# Designing a minibinder against a ClpS core domain protein

Target sequence: MSTVIETEVLEEVEVSSDIGEPVKLILWNDDFNTFEHVIACLIKYIKKTYDEAEAIAWIVHTKGKSILLEGSRPNLVEYYNILKFKGLTVSLD

Starting binder sequence: LRPKSYYRRYARILRKLRNGEEFTEEEEEIATTLRIMSLLDRENGFDIEEFRRRIEEEAEAEQ

Modelled complex:
Amino acid sequence: MSTVIETEVLEEVEVSSDIGEPVKLILWNDDFNTFEHVIACLIKYIKKTYDEAEAIAWIVHTKGKSILLEGSRPNLVEYYNILKFKGLTVSLD
Amino acid sequence: LRPKSYYRRYARILRKLRNGEEFTEEEEEIATTLRIMSLLDRENGFDIEEFRRRIEEEAEAEQ
Repeated sequence: MSTVIETEVLEEVEVSSDIGEPVKLILWNDDFNTFEHVIACLIKYIKKTYDEAEAIAWIVHTKGKSILLEGSRPNLVEYYNILKFKGLTVSLD
Repeated sequence: LRPKSYYRRYARILRKLRNGEEFTEEEEEIATTLRIMSLLDRENGFDIEEFRRRIEEEAEAEQ
């Protein structure tokens, strides 16, 4: 039945987006980084536009955190390491 | 984070947005940032009035 074939395709898609839950690169609020520094890092390393980076900085400041990227751990670990080296408070969740 | 230079600019823009006042070019950039914030924080229920109130409180505390 065609449903079986579509199920196998959907399972592959579901596995790629599945319970091995994609990790999130999260930027957390802190009391020492400036908006300028955060914005510059997000533009340079995460490739956000200026307006996106400024919006993220506000969300982090007012809500405590913002998701920067979602994906697999291997794809995100370098971004995490770079931002951590630049003094930002980040995690992979 | 340390947003000090942004509080008063944003407080003014939020009042103008609410009142339908005309924006300068610099103010249009901030309005764009506010729209992006609404999109990025959609899952958390972005509330522009709550944001305005918090920004105005922080702007007053900076005085």

The target was an adaptor protein from Sphingobacteriaceae containing a ClpS core domain. The site comprised a loop, N29 to T34, and helical surfaces from F35 to I39 and Y50 to K63. The 63-residue minibinder met it with an N-terminal loop and three helices.

All structures and binding outcomes here came from computational prediction, and none was measured experimentally. Each trial changed the binder and compared the result with the parent, the best design up to that point.

## Trial 1: P3L

P3L was predicted to be deleterious. In the binder's N-terminal loop, P3 had rested against target F35 and H61. The leucine variant could not be placed reliably on the target, so its contacts were unknown. Proline restricts the backbone, and leucine may have loosened the loop or fitted poorly.

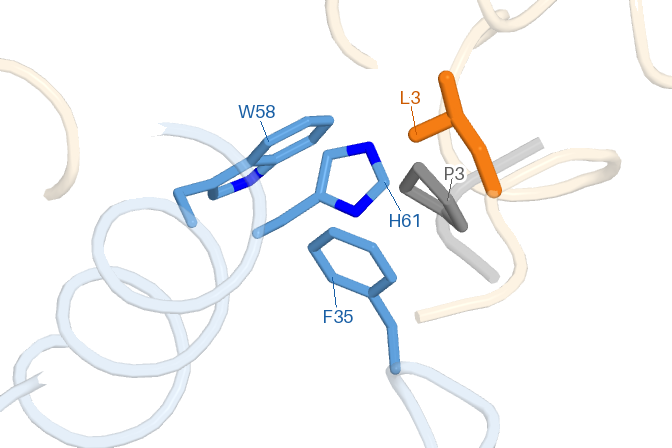
P3L beside target F35, W58 and H61, with the old side chain gray, the new one orange and target residues blue. Only one of the repeated predictions is pictured each time, with dashes for its possible hydrogen bonds; the text follows the consensus of the predictions, so the two can differ.

## Trial 2: T33D and I36L

Together, these helix 2 changes were predicted to be deleterious. Binder T33 had hydrogen-bonded to target D51 and touched E54 and A55, while binder I36 lay against target D51, E52 and A55. The variant's placement was uncertain. Aspartate could have been repelled by this acidic patch, but the reshaped side chain at 36 may also have mattered.

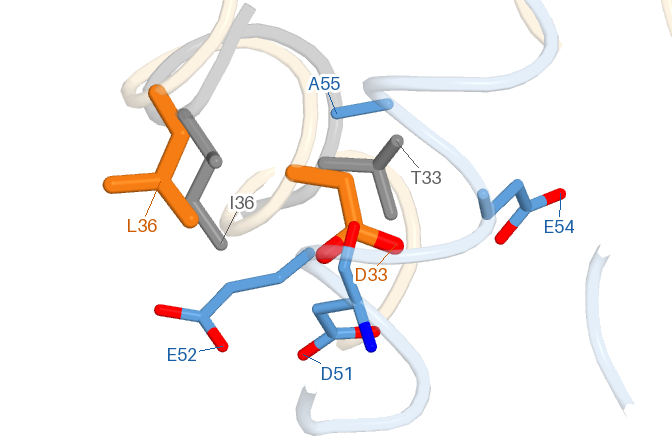
T33D and I36L laid onto the parent's pose, near target D51, E52, E54 and A55.

## Trial 3: S5A and Y7T

This pair in helix 1 was predicted to be strongly beneficial. Binder position 5 made no consistent target contact as either residue. Binder Y7 had leaned on target W58 and hydrogen-bonded to H61, whereas threonine only grazed W58.

Elsewhere, binder Y6 reached target I39, and binder R54 and E58 formed hydrogen bonds to target H61, the former to its backbone. Removing the large ring may have let helix 3 settle against H61, and alanine may have stabilized helix 1, but this trial could not separate the two. Both were carried forward.

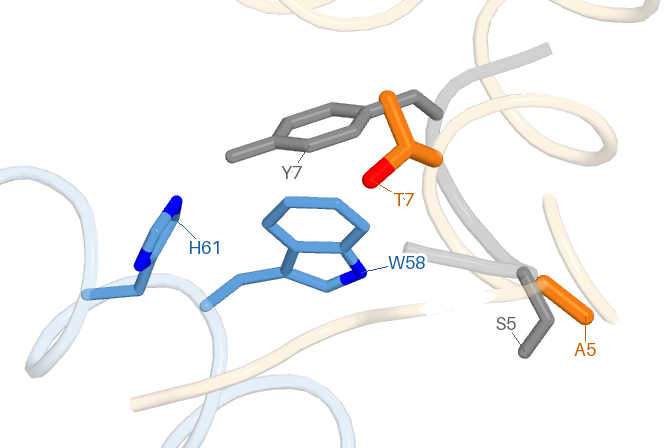
Y7T and S5A, shown with target W58 and H61.

## Trial 4: F51Y and R54A

The prediction for these helix 3 changes was strongly deleterious. Binder F51 had sat against target W58 and T62, and binder R54 had touched T62 and bonded to the H61 backbone. No dependable binding arrangement emerged. Either burying a new hydroxyl or losing arginine's hydrogen bond could have been responsible.

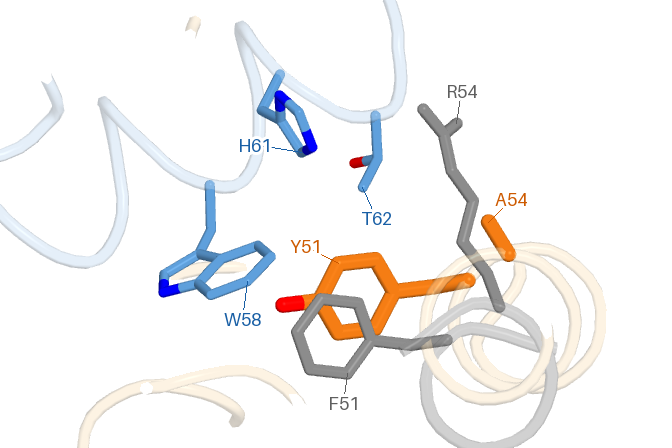
F51Y and R54A, shown with target W58, H61 and T62.

## Trial 5: L1M and R54Q

Combining L1M with R54Q was predicted to be deleterious. Like leucine, binder M1 made backbone hydrogen bonds to target N29, D30 and H61 and nestled among F35, V38, A57 and V60, but it no longer lay against N33. Binder Q54 still touched target T62 but lacked arginine's bond to the H61 backbone. Binder R2 also left target F32, while binder D41 gained I59. Either change could have caused the decline.

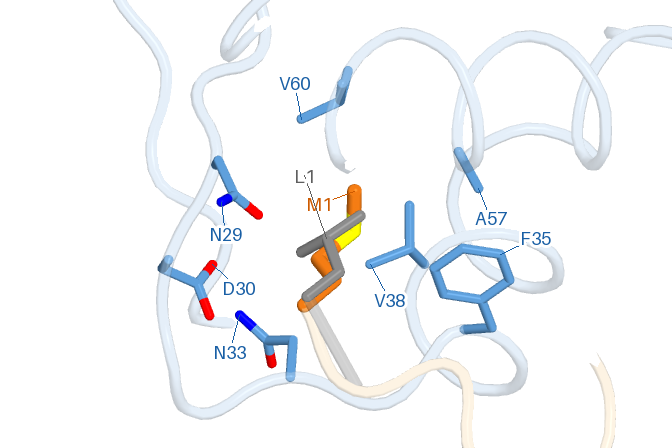
L1M among target N29, D30, N33, F35, V38, A57 and V60.

## Trial 6: E29R

E29R was predicted to be neutral, and the parent stayed. Both glutamate and arginine at this helix 2 position only brushed target D51, probably too lightly for the charge reversal to matter.

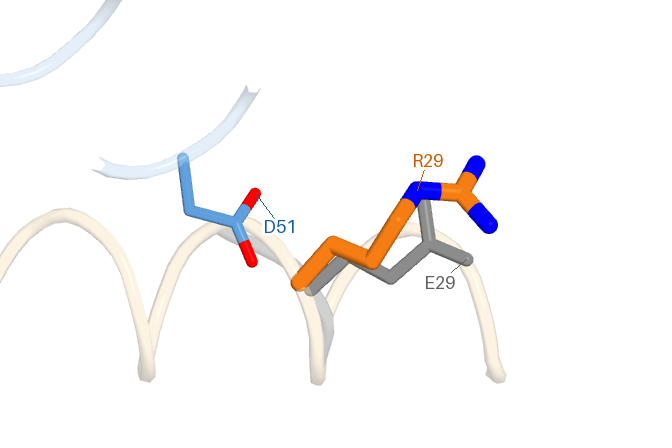
E29R near target D51.

## Trial 7: T33V

A beneficial effect was predicted for T33V. In this parent, binder T33 hydrogen-bonded to target E54 and touched E54 and A55. Valine gave up the bond, kept both neighbours and added D51. The two side chains are similar in shape, so a methyl apparently suited this spot better than a hydroxyl, perhaps by covering A55 and the carbon portions of the acidic residues. V33 entered the parent.

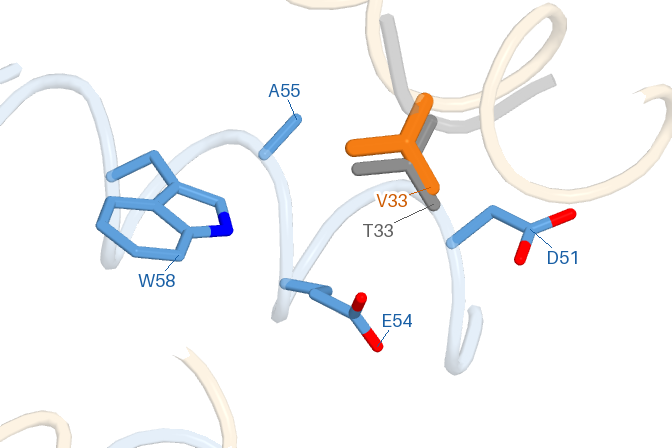
T33V beside target D51, E54, A55 and W58.

## Trial 8: T7Y and E29R

Pairing T7Y with E29R was predicted to be strongly deleterious. Binder Y7 regained its contact with target W58 and its hydrogen bond to H61. Binder R29, replacing a glutamate that made no lasting contact, met target Y50 and formed salt bridges with D51 and E54. However, binder E58 no longer lay against target H61, and binder K4 left target T34. Since E29R alone had been neutral on an earlier parent, tyrosine was the likelier cause.

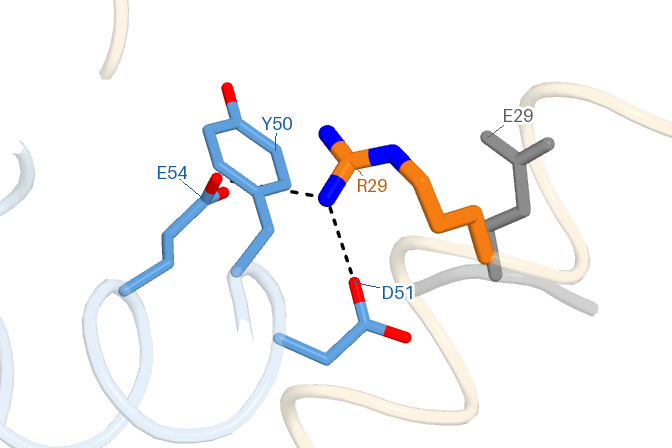
E29R beside target Y50, D51 and E54.

## Trial 9: P3A and R15E

These changes were jointly predicted to be deleterious. Binder P3 had touched target F35, W58 and H61, and alanine no longer reached W58. Binder R2 and K4 lost target D31 and T34 respectively, although binder Y6 gained E36. Position 15 in helix 1 stayed off the interface, but added negative charge could still have mattered against an acidic target.

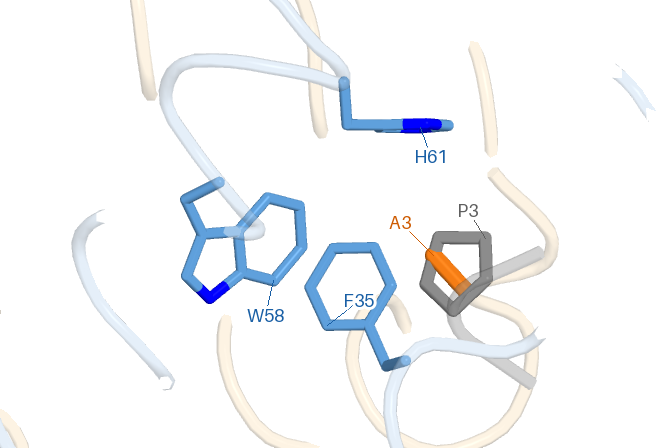
P3A beside target F35, W58 and H61.

## Trial 10: P3A and E29R

With E29R as its partner, P3A again gave a variant predicted to be deleterious. Binder A3 missed target W58, and the shifts at binder R2, K4 and Y6 recurred, while binder R29 merely skimmed target D51. The repeated pattern suggested that alanine disturbed the N-terminal loop.

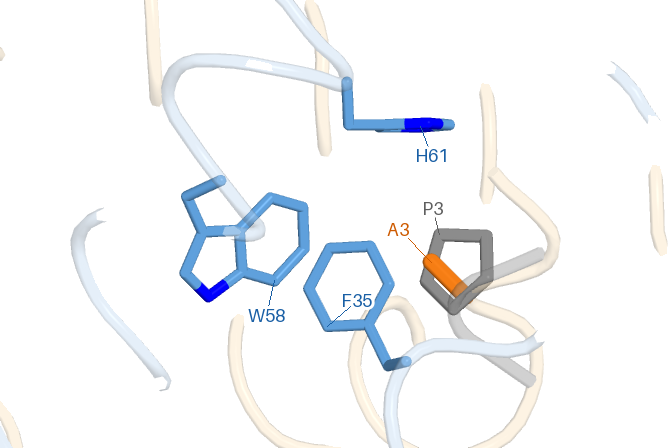
P3A, shown with target F35, W58 and H61.

## Trial 11: E29R

On the parent carrying V33, E29R alone was predicted to be neutral and was not kept. Binder E29 had no regular partner, whereas arginine formed a salt bridge with target E54. Exposed ion pairs often add little, because water already solvates both charges well.

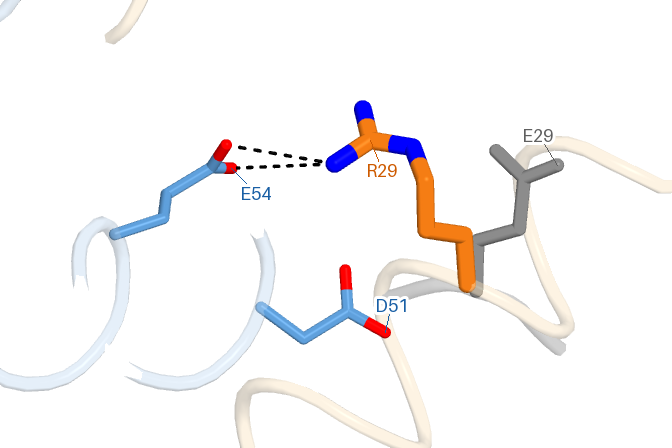
E29R near target D51 and E54.

## Trial 12: P3A and R18H

For P3A with R18H the prediction was neutral, leaving the parent in place. Binder A3 retained only target F35, and position 18 in helix 1 remained away from the target. Binder K4 again lost target T34 and binder Y6 gained E36, but binder R2 now traded its resting contact with target D31 for a hydrogen bond to that residue's backbone. This may have compensated, and it showed that designs with alanine did not always fare worse.

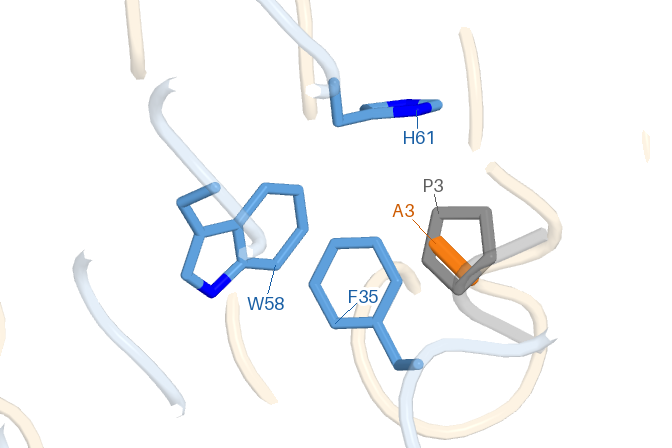
P3A with target F35, W58 and H61.

## Trial 13: Y6W and L40R

A strongly deleterious effect was predicted for this pair. Binder Y6 in helix 1 had fitted against target F35, I39 and E54, and binder L40 in helix 2 against target I59. The variant had no trustworthy placement. Tryptophan may have been too bulky, or arginine too polar for its hydrophobic neighbour.

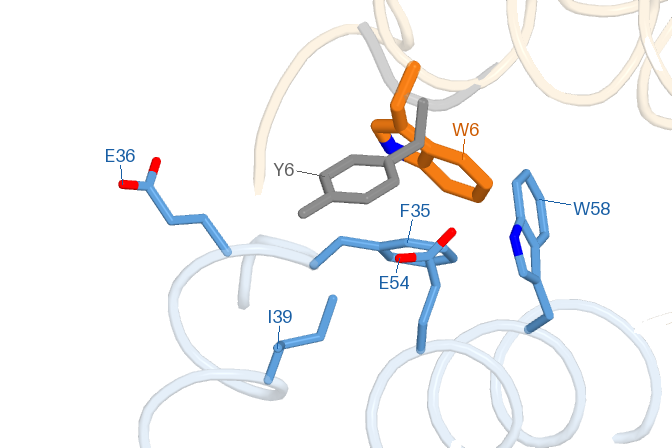
Y6W laid onto the parent's pose, near target F35, E36, I39, E54 and W58.

## Trial 14: T7Y and V33I

T7Y with V33I was predicted to be strongly deleterious. Binder I33 kept valine's neighbours, target D51, E54 and A55. Binder Y7 pressed on target W58, to which binder Y10 gained a hydrogen bond. In the loop, binder R2 bonded to the target D31 backbone but stopped resting on D31 and F32, and binder K4 lost T34. Tyrosine was again suspect, so isoleucine could not be judged separately.

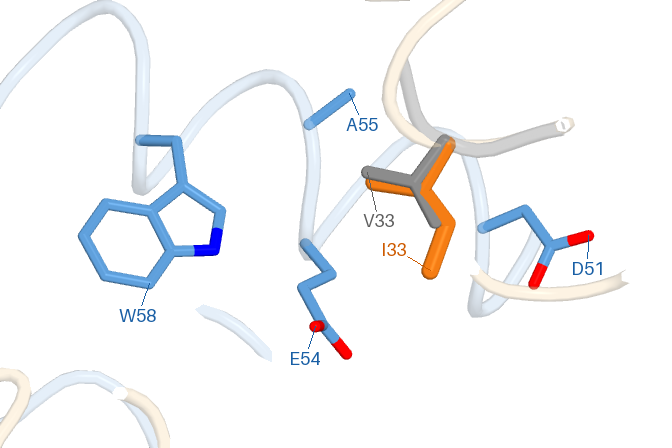
V33I beside target D51, E54, A55 and W58.

## Trial 15: Y10N and E58Q

These two changes were predicted to be strongly deleterious. Binder Y10 in helix 1 had covered target E54 and W58 and hydrogen-bonded to E54, while binder E58 in helix 3 bonded to target H61. The modelled arrangement became unreliable. Asparagine lacks tyrosine's reach and aromatic surface, and glutamine lacks glutamate's charge, so either could have contributed.

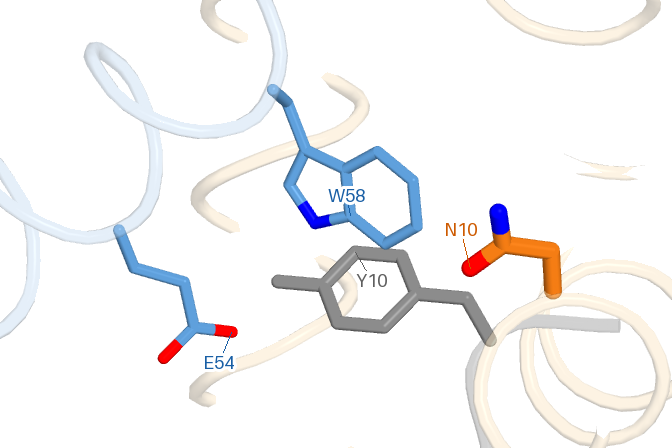
Y10N laid onto the parent's pose, near target E54 and W58.

## Trial 16: F23L and L39I

F23L with L39I was predicted to be beneficial, and both joined the parent. Neither binder position, 23 in a loop or 39 in helix 2, held a target contact before or after. Binder E29 newly touched target Y50, but the contacts did not really explain the gain. Altered packing within the binder was one possibility.

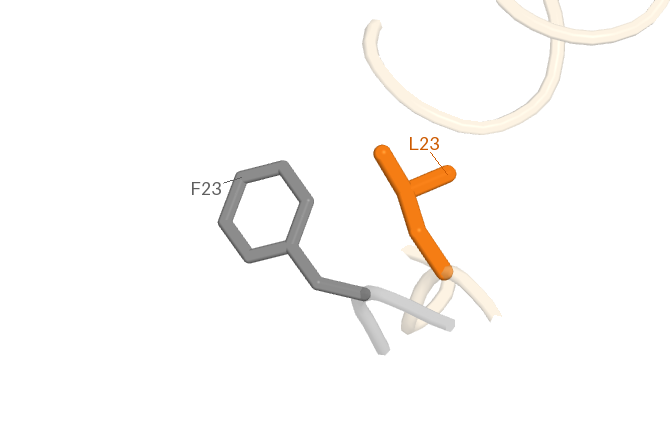
F23L, with no target residue close enough to be drawn.

## Trial 17: E29R

On the new parent, E29R was predicted to be neutral and was not adopted. Binder E29 lay against target Y50, close to the like charges of D51 and E54. Arginine kept Y50 and formed salt bridges with both acids, while binder T32 lost target D51. Even replacing apparent repulsion with attraction brought no net gain, consistent with a solvent-exposed edge.

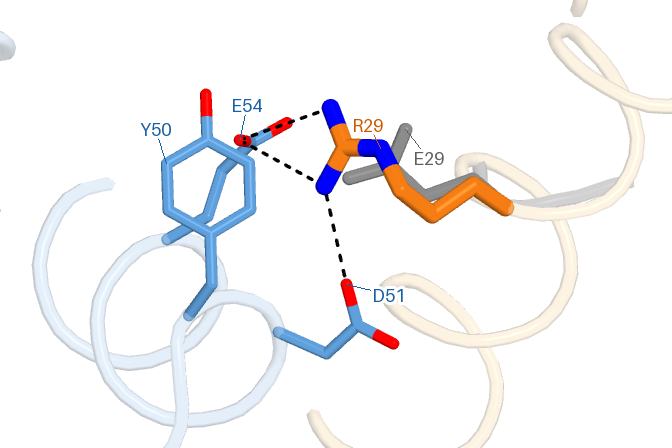
E29R with target Y50, D51 and E54.

## Trial 18: P3G

Glycine at binder position 3 was predicted to be strongly deleterious. Proline's contacts with target F35, W58 and H61 dwindled to a faint touch on F35. Binder L1 exchanged target V60 for closer contact with H61, and binder K4 lost T34, though binder Y6 gained a hydrogen bond to target E54. Glycine probably removed both nonpolar surface and backbone restraint.

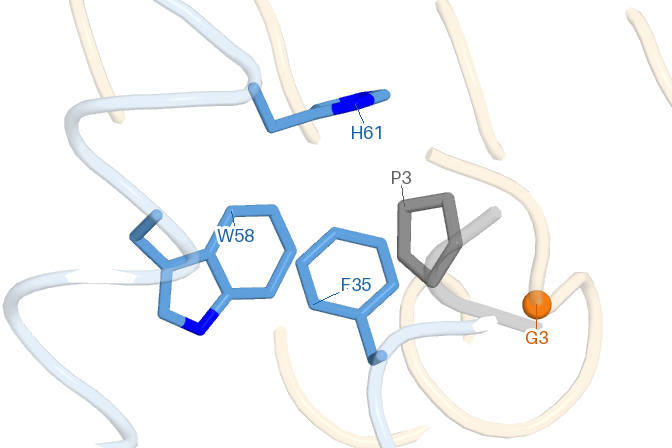
P3G beside target F35, W58 and H61.

## Trial 19: T7Y

T7Y by itself was predicted to be strongly deleterious, so the parent stayed. Where threonine had scarcely met target W58, tyrosine lay against it and hydrogen-bonded to H61. Binder K4 lost target T34, as in both earlier T7Y variants, and binder E29 moved away from target E54. The ring may have nudged the rest of the binder out of position. This isolated change supported Y7T as a major source of the gain in trial 3.

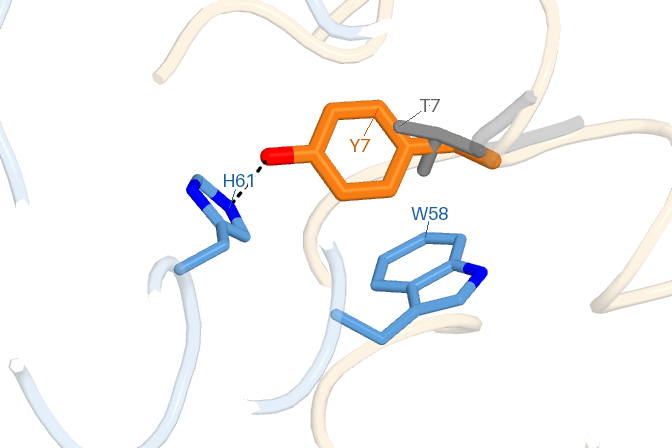
T7Y beside target W58 and H61.

## The final design

The best design came from trial 16 and carried S5A, Y7T, F23L, T33V and L39I. It was predicted to bind far better than the start, with a confidently modelled interface.

Final binder sequence: LRPKAYTRRYARILRKLRNGEELTEEEEEIATVLRIMSILDRENGFDIEEFRRRIEEEAEAEQ

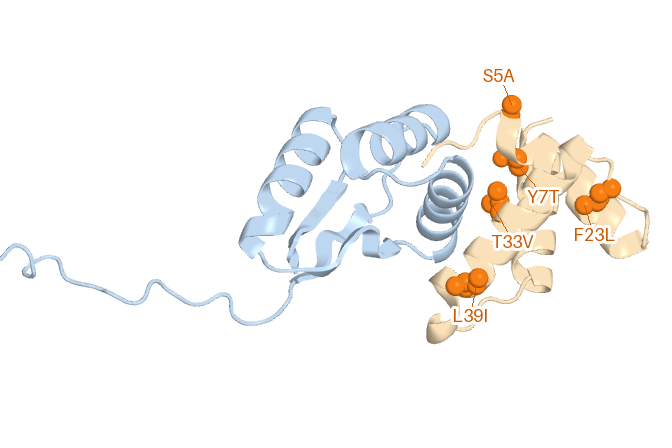
The final complex, with the target pale blue, the binder pale orange and side chains that differ from the start as orange spheres.

## What this target wants from a binder

The predictions favored an N-terminal loop hydrogen-bonded through its backbone to the target's loop, with binder L1 among target F35, V38, A57 and V60. Proline was the safest residue at binder position 3, where leucine and especially glycine fared worse and alanine gave mixed results.

Around target W58, the favored design placed aromatic binder residues Y6, Y10 and F51 and nonpolar M37 and I55. Binder I36 covered target A55 and binder L40 covered I59. Hydrogen bonds ran from binder R54 and E58 to target H61, with a salt bridge from binder D41 to target K63. These positions were changed only in pairs or left untested, so their individual importance remained uncertain.

The clearest predicted preferences were for small threonine over tyrosine at binder position 7, and nonpolar valine over threonine at 33. The predictions argued for avoiding tyrosine at 7 despite its extra contacts, and for expecting little from salt bridges at 29.